Client: My target is an antibiotic biosynthesis monooxygenase from Alcaligenaceae: MFVNLIYFPEIKKGKEEAFLAWFDESNRRLSSFPGFVRRTLLEPVSAGQYVGLIEHASKKTFMDMHHSPTQAELRMLGRSIFDGEPDPQFYEIVRGV

The starting binder is a nanobody: QVQLVESGGGLVQAGGSLRLSCAASGSIFSINIMGWYRQAPGKQRELVAAITSGGVTIYADSVKGRFTISRDNAKNTVYLQMNSLKPGDTAVYYCNLLQYEDLPYKDYWGQGTQVTVSS

Where do they meet?

Consultant: Mostly along the target's helices. The binder's Ile33, Ala50 and Ile58 gather around target Met76, while its Tyr37 and Asn96 hydrogen-bond to target Arg79. Its CDR3 loop reaches across target His66, His67 and Arg75 to Phe90 on a strand. Numbering is sequential along each chain and follows no antibody scheme. Every structure and effect here is computed, with no experimental confirmation.

Client: How do Thr52 to Leu and Asp102 to Gly affect recognition of the target?

Consultant: Predicted recognition suffers. Thr52 in CDR2 only grazes target Ala72, and Asp102 in CDR3 brushes target Lys59 and Met63. The mutant cannot be placed reliably, so contacts don't explain the loss. The starting design remains the baseline, our best so far.

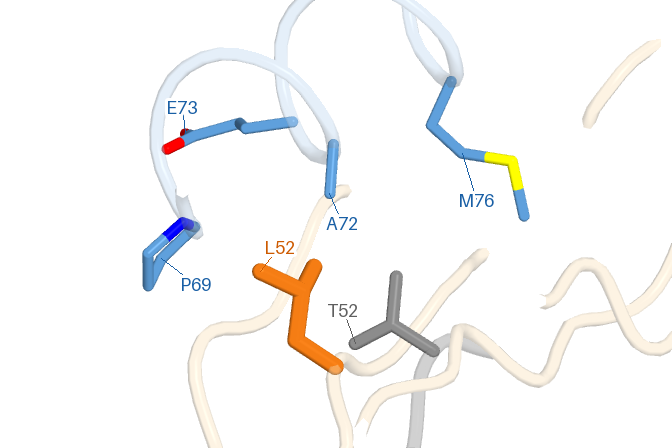
Thr52 to Leu, with the old side chain gray, the new one orange, and target Pro69, Ala72, Glu73 and Met76 blue. Dashes in these pictures mark polar contacts in a single prediction; some don't hold up in repeat predictions, and the text doesn't count them.

Client: Is Leu103 to Thr better, worse or a tie?

Consultant: A predicted tie, so the baseline stays. This CDR3 leucine rests on target Met63 and Phe90; threonine keeps Phe90 and trades Met63 for Pro88. Binder Glu101 loses its backbone hydrogen bond to target His67. A smaller, more polar residue seems tolerable here.

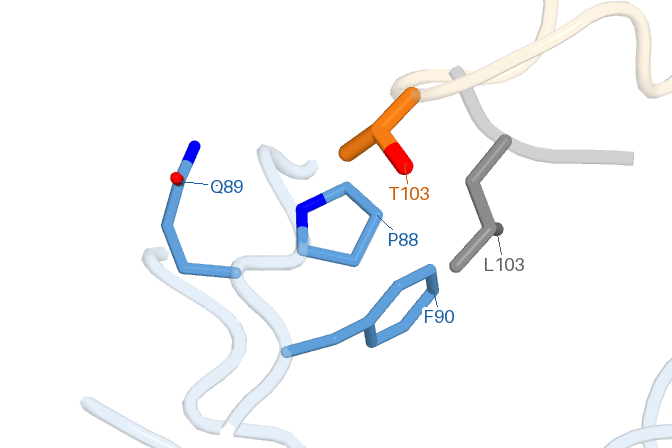
Leu103 to Thr near target Pro88 and Phe90, with the old binder overlaid on the new pose.

Client: Is Ile33 to Leu with Ile58 to Thr a gain or a loss for binding?

Consultant: Seemingly a wash in the prediction, and neither is kept. Leu33 in CDR1 preserves the contact with target Met76. Thr58 in CDR2 also holds Met76 but lets go of target Leu77. Keeping that methionine covered may be what counts.

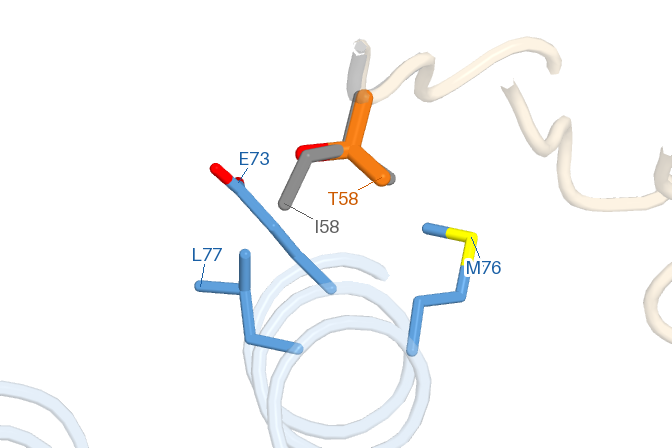
Ile58 to Thr near target Glu73, Met76 and Leu77, with the old binder overlaid on the new pose.

Client: What happens to recognition with Ala50 to Val, Glu101 to Ile and Leu103 to Ser?

Consultant: It is expected to suffer, and no dependable pose emerges. In the baseline, Ala50 touches target Met76, the Glu101 backbone bonds to target His67, and Leu103 covers target Met63 and Phe90. Valine might crowd the helix, or serine might sacrifice hydrophobic contact, but the effects can't be separated.

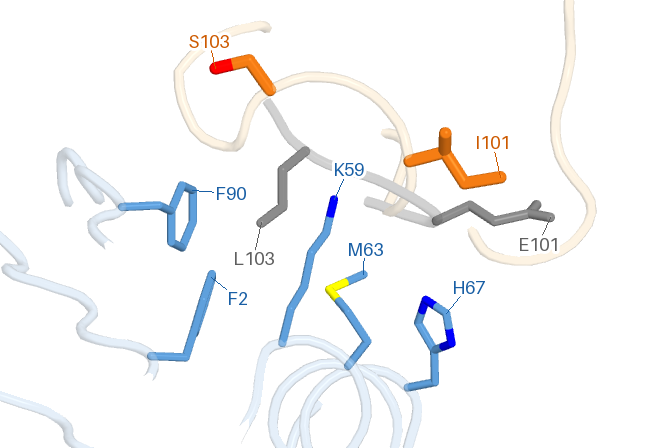
Leu103 to Ser and Glu101 to Ile, superposed on the baseline pose near target Met63, His67 and Phe90.

Client: How would you tag Thr57 to Glu, Asn96 to Gln and Tyr100 to Gly?

Consultant: Worse, as modelled, with no trustworthy placement. Thr57 in CDR2 has no steady partner, but in CDR3, Asn96 bonds to target Arg79 and Tyr100 leans on target His66. A longer amide could misalign that bond, and glycine could loosen the loop.

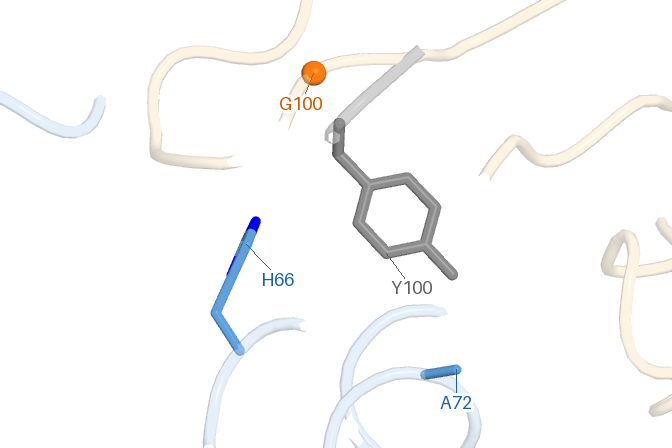
Tyr100 to Gly, superposed on the baseline pose near target His66 and Ala72.

Client: Gain or loss for Ala50 to Thr, Leu98 to Asp and Leu103 to Ile?

Consultant: A predicted loss. The original residues all offer nonpolar surface: Ala50 to target Met76, Leu98 in CDR3 to target Arg75, and Leu103 to target Met63 and Phe90. Aspartate can pair with arginine, but burying it is costly. With the mutant's pose uncertain, that explanation is only a guess.

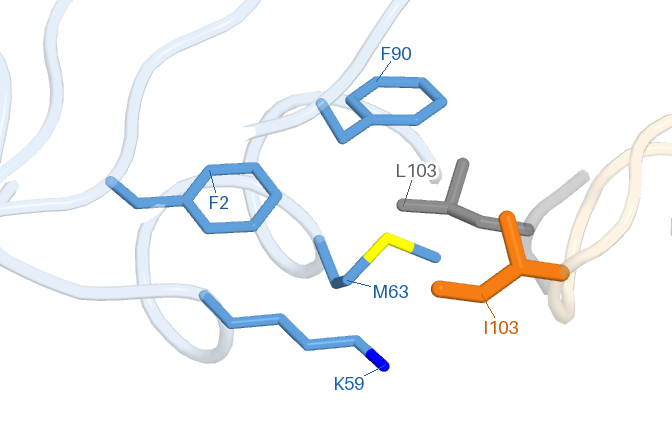
Leu103 to Ile, superposed on the baseline pose near target Phe2, Lys59, Met63 and Phe90.

Client: What does Tyr100 to Met do for recognition?

Consultant: Predicted recognition improves greatly. Where tyrosine lies against target His66, methionine settles against Gln71 and Ala72. Binder Phe29, Ile33 and Thr52 pick up target His67, Arg75 and Ala72 respectively, though binder Leu103 and Tyr105 shed some packing. I infer that a slimmer nonpolar side chain lets the other loops seat better. This mutant becomes the baseline.

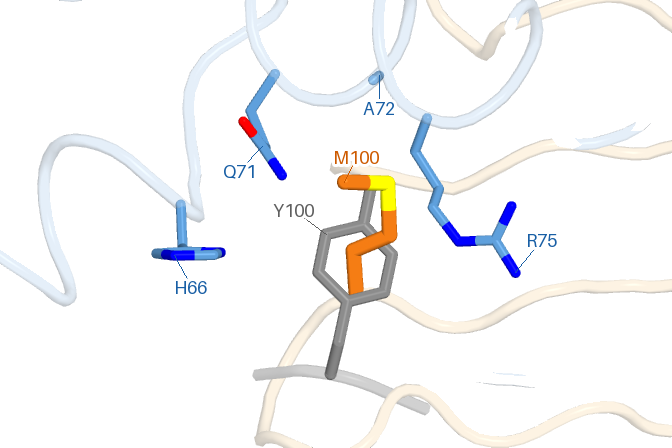
Tyr100 to Met among target His66, Gln71, Ala72 and Arg75.

Client: Better, worse or tie for Asp102 to Gly with Tyr105 to Trp?

Consultant: Worse, by prediction. Asp102 only skims target Met63, whereas glycine makes backbone hydrogen bonds to target His66 and His67. Further along CDR3, Trp105 keeps tyrosine's bond to target His66 but loses the bond to Gln71 and the contact with Glu85. Binder Glu101 also loses its backbone bond, so the gains may not cover the costs.

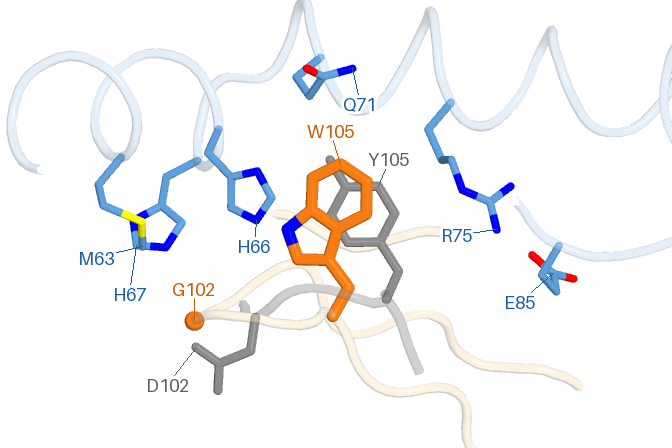
Tyr105 to Trp and Asp102 to Gly near target His66, His67, Gln71, Arg75 and Glu85.

Client: Is Tyr105 to Trp alone a gain or a loss?

Consultant: A computed loss. Tryptophan lies against target Ala72 and Arg75, without tyrosine's hydrogen bonds to His66 and Gln71. Binder Phe29 and Ile31 also slip off target His67, suggesting that the larger ring disturbs the surrounding fit.

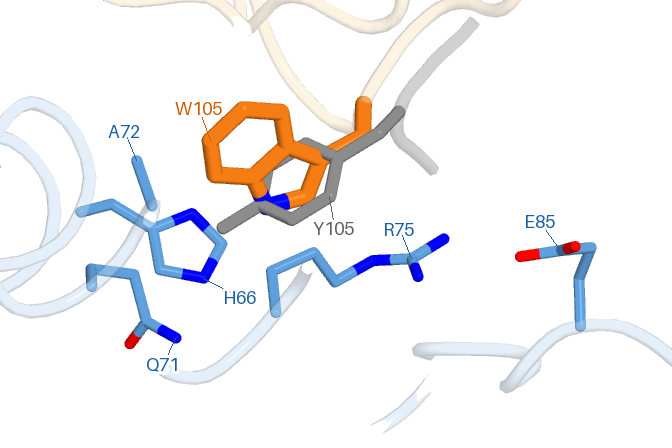
Tyr105 to Trp among target His66, Gln71, Ala72, Arg75 and Glu85.

Client: How does recognition respond to Thr52 to Leu, Asn96 to Glu and Asp107 to Trp?

Consultant: It suffers badly in the prediction, which yields no reliable pose. In the baseline, Thr52 nestles against target Ala72, Glu73 and Met76. Target Arg79 has a hydrogen bond with binder Asn96 and a salt bridge with Asp107 in CDR3. Crowding the helix or disrupting that polar network could each be responsible.

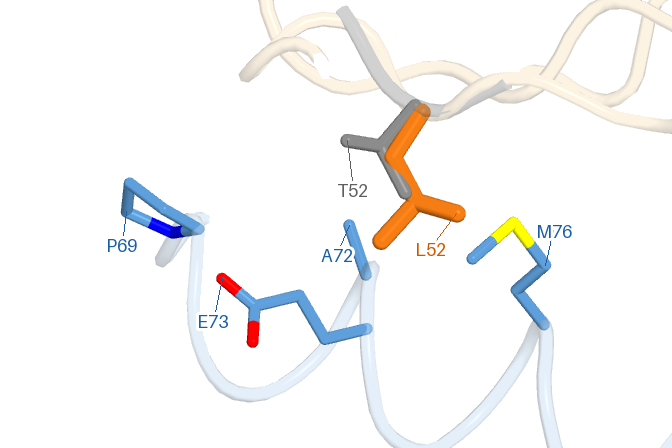
Thr52 to Leu, superposed on the baseline pose near target Ala72, Glu73 and Met76.

Client: Which tag fits Val56 to Ile with Thr57 to Gln?

Consultant: Far worse, as computed. In CDR2, position 56 still touches target Glu73 and Met76, and position 57 still grazes Met76. Binder Thr52 loses target Glu73, but the contacts hardly explain so large a drop.

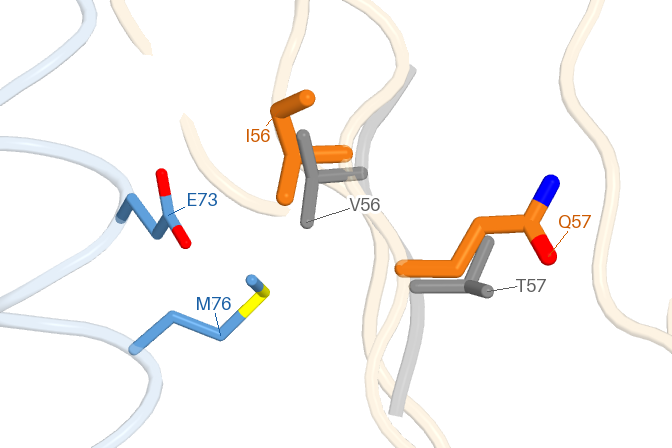
Val56 to Ile and Thr57 to Gln beside target Glu73 and Met76.

Client: Does binding gain or lose from Val56 to Ser with Pro104 to Leu?

Consultant: It is predicted to gain. Serine gives up valine's contact with target Met76 but hydrogen-bonds to Glu73, whose carboxylate is a natural partner for a hydroxyl. Leu104 in CDR3 meets target Pro88, as proline does, and binder Ile31 shifts from target His67 to Ser68 and Pro69. Either edit could deserve the credit, and both join the baseline.

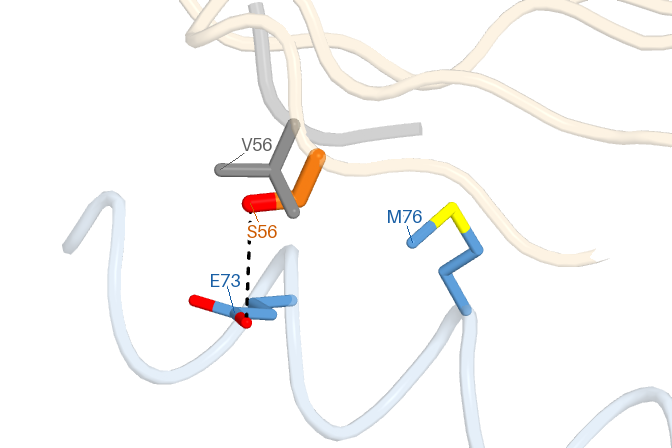
Val56 to Ser beside target Glu73 and Met76.

Client: What is the effect on recognition of Leu98 to Tyr with Tyr105 to Trp?

Consultant: Modelled recognition suffers. Tyr98 keeps leucine's packing against target Arg75 and Arg79 and adds hydrogen bonds to Arg75 and Glu85. Trp105 extends from target Arg75 onto Gln71 and Ala72, while binder Ile33 loses Arg75. I suspect the tryptophan, since it hurts the previous baseline on its own.

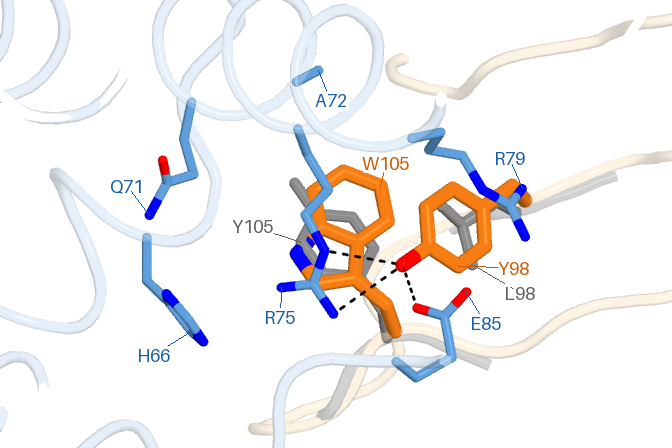
Leu98 to Tyr and Tyr105 to Trp near target Gln71, Ala72, Arg75, Arg79 and Glu85.

Client: Is Met100 to Arg with Leu103 to Met better, worse or tied?

Consultant: Predicted worse. Arginine retains methionine's contacts with target His66 and His67 and hydrogen-bonds to both. Met103 reaches target Phe2 and Lys59 but leaves Phe62, and binder Asp102 loses its backbone bond to target His67. Stripping water from a charged side chain may cost more than its new bonds repay, though neither edit is isolated.

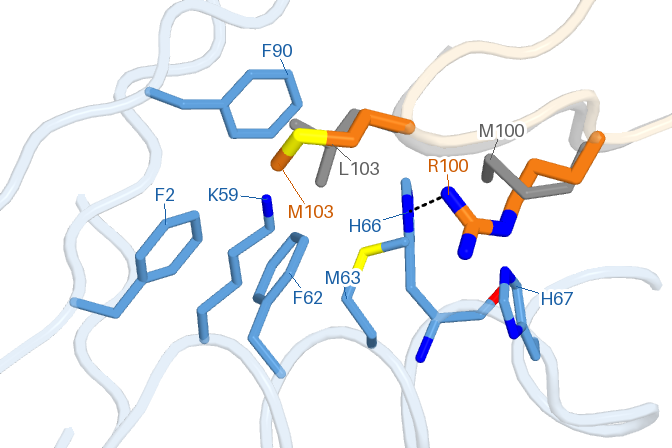
Leu103 to Met and Met100 to Arg near target Phe2, Lys59, Phe62, His66, His67 and Phe90.

Client: Gain or loss for Phe29 to Ser, Leu98 to Tyr and Tyr105 to Trp?

Consultant: An expected loss. Position 29 in CDR1 has no stable target contact before or after. Tyr98 again bonds to target Arg75 and Glu85, Trp105 spreads onto target Gln71 and Ala72, and binder Ile33 loses Arg75. Serine doesn't rescue that pair.

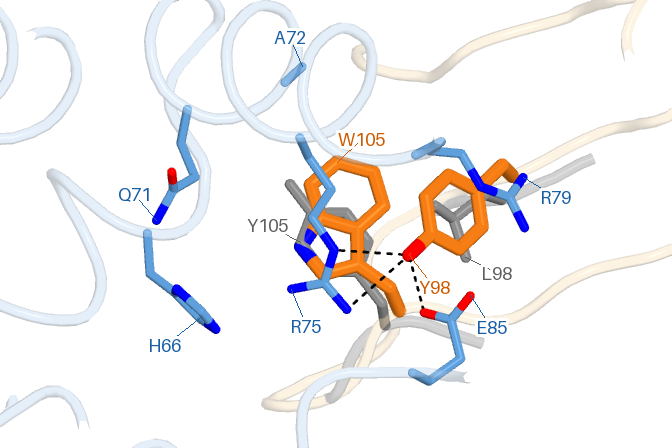
Leu98 to Tyr and Tyr105 to Trp beside target Gln71, Arg75, Arg79 and Glu85.

Client: How does recognition fare with Ile58 to Arg and Leu103 to Glu?

Consultant: It is predicted to suffer severely. Arg58 keeps target Met76 and adds hydrogen bonds to Ser80 and the Leu77 backbone. Glu103 forms a salt bridge with target Lys59 and stays on Met63 and Phe90, but loses Phe62. Both edits press charges against hydrophobic surface, which plausibly outweighs the new bonds.

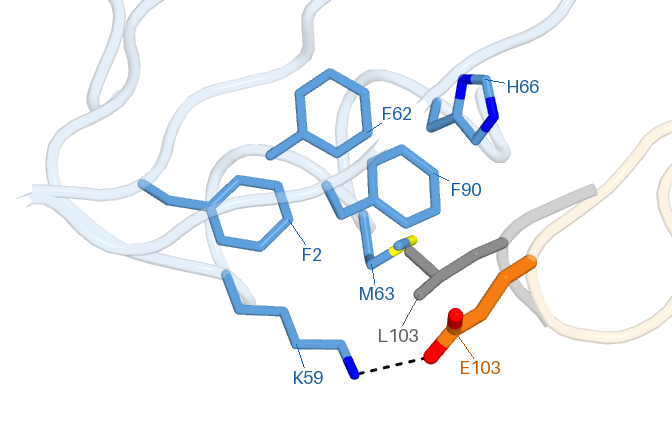
Leu103 to Glu among target Lys59, Phe62, Met63, His66 and Phe90.

Client: What tag does Tyr105 to Met get?

Consultant: Worse, as modelled. Both side chains touch target Arg75, but binder Ile33 loses its contact there. Since tryptophan also falls short, tyrosine may offer the most suitable size and shape beside this arginine.

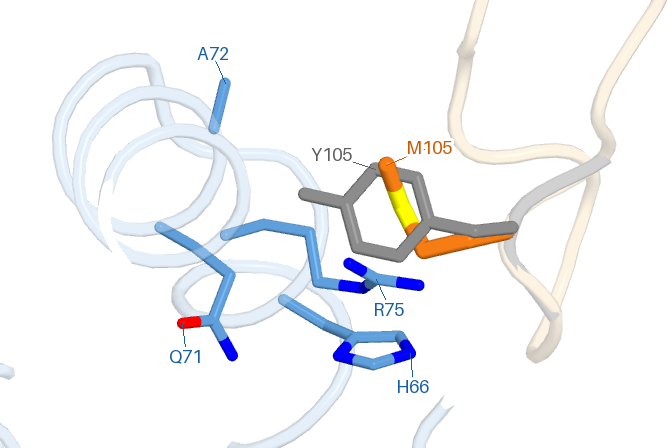
Tyr105 to Met near target His66, Gln71, Ala72 and Arg75.

Client: Are Ile58 to Leu, Leu98 to Tyr and Met100 to Pro a gain or a loss?

Consultant: A predicted gain, and all enter the baseline. Leu58 adds target Leu77 to the existing Met76 contact. Tyr98 still lies along target Arg75 and Arg79, with hydrogen bonds to Arg75 and Glu85 that leucine cannot make. Pro100 keeps target His66 and His67 and may stiffen the loop, while binder Phe29 regains His67. No single edit can take the credit.

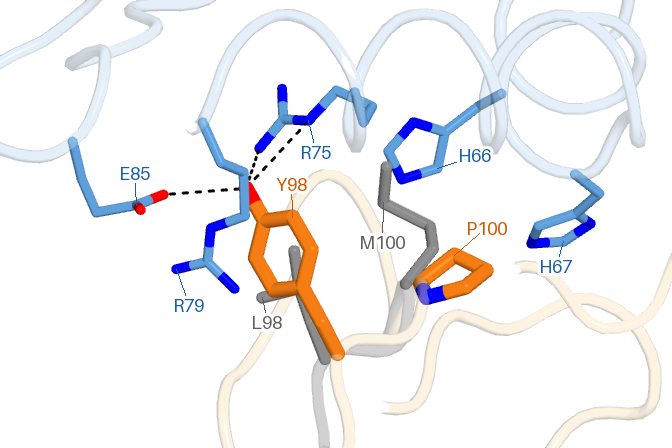
Leu98 to Tyr and Met100 to Pro near target His66, His67, Arg75, Arg79 and Glu85.

Client: Which design comes out best overall?

Consultant: That one, predicted to be far better than the start, with a confidently modelled interface. It carries Val56 to Ser, Ile58 to Leu, Leu98 to Tyr, Tyr100 to Pro and Pro104 to Leu: QVQLVESGGGLVQAGGSLRLSCAASGSIFSINIMGWYRQAPGKQRELVAAITSGGSTLYADSVKGRFTISRDNAKNTVYLQMNSLKPGDTAVYYCNLYQPEDLLYKDYWGQGTQVTVSS

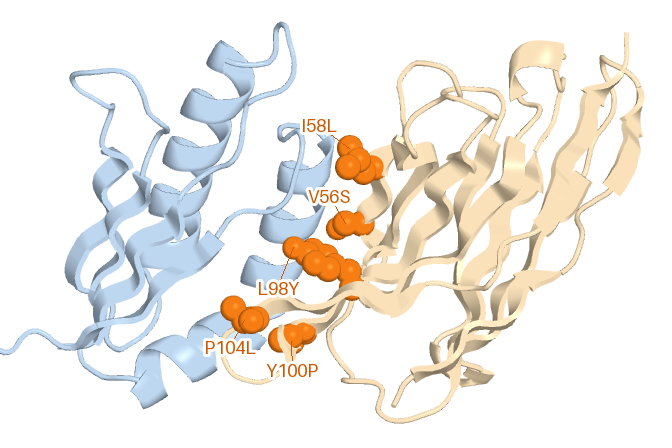
The whole final complex, with the target pale blue, the binder pale orange and side chains that differ from the start as orange spheres.

Client: So what does this target want from a binder?

Consultant: The predictions favor nonpolar cover for its hydrophobic patches: binder Ile33, Ala50 and Leu58 around target Met76, and binder Leu103 and Leu104 across target Phe62, Met63, Pro88 and Phe90. Threonine appears tolerable at binder positions 58 and 103. The clearest single lesson is at 100, where methionine far outdoes tyrosine; proline, also compact and nonpolar, serves in combination.

The favored designs keep binder Tyr37, Asn96 and Asp107 as polar partners for target Arg79, and tyrosine at 105 against target Arg75. Hydroxyls facing acids also seem suitable, with binder Ser56 near target Glu73 and binder Tyr98 near target Glu85, although neither is assessed alone.

The predictions argue against tryptophan or methionine at binder position 105. More tentatively, because those edits come in groups, they discourage charges at 58, 98, 100 and 103, and extra bulk at 52 and 56. Added hydrogen bonds alone are a poor guide to predicted binding here.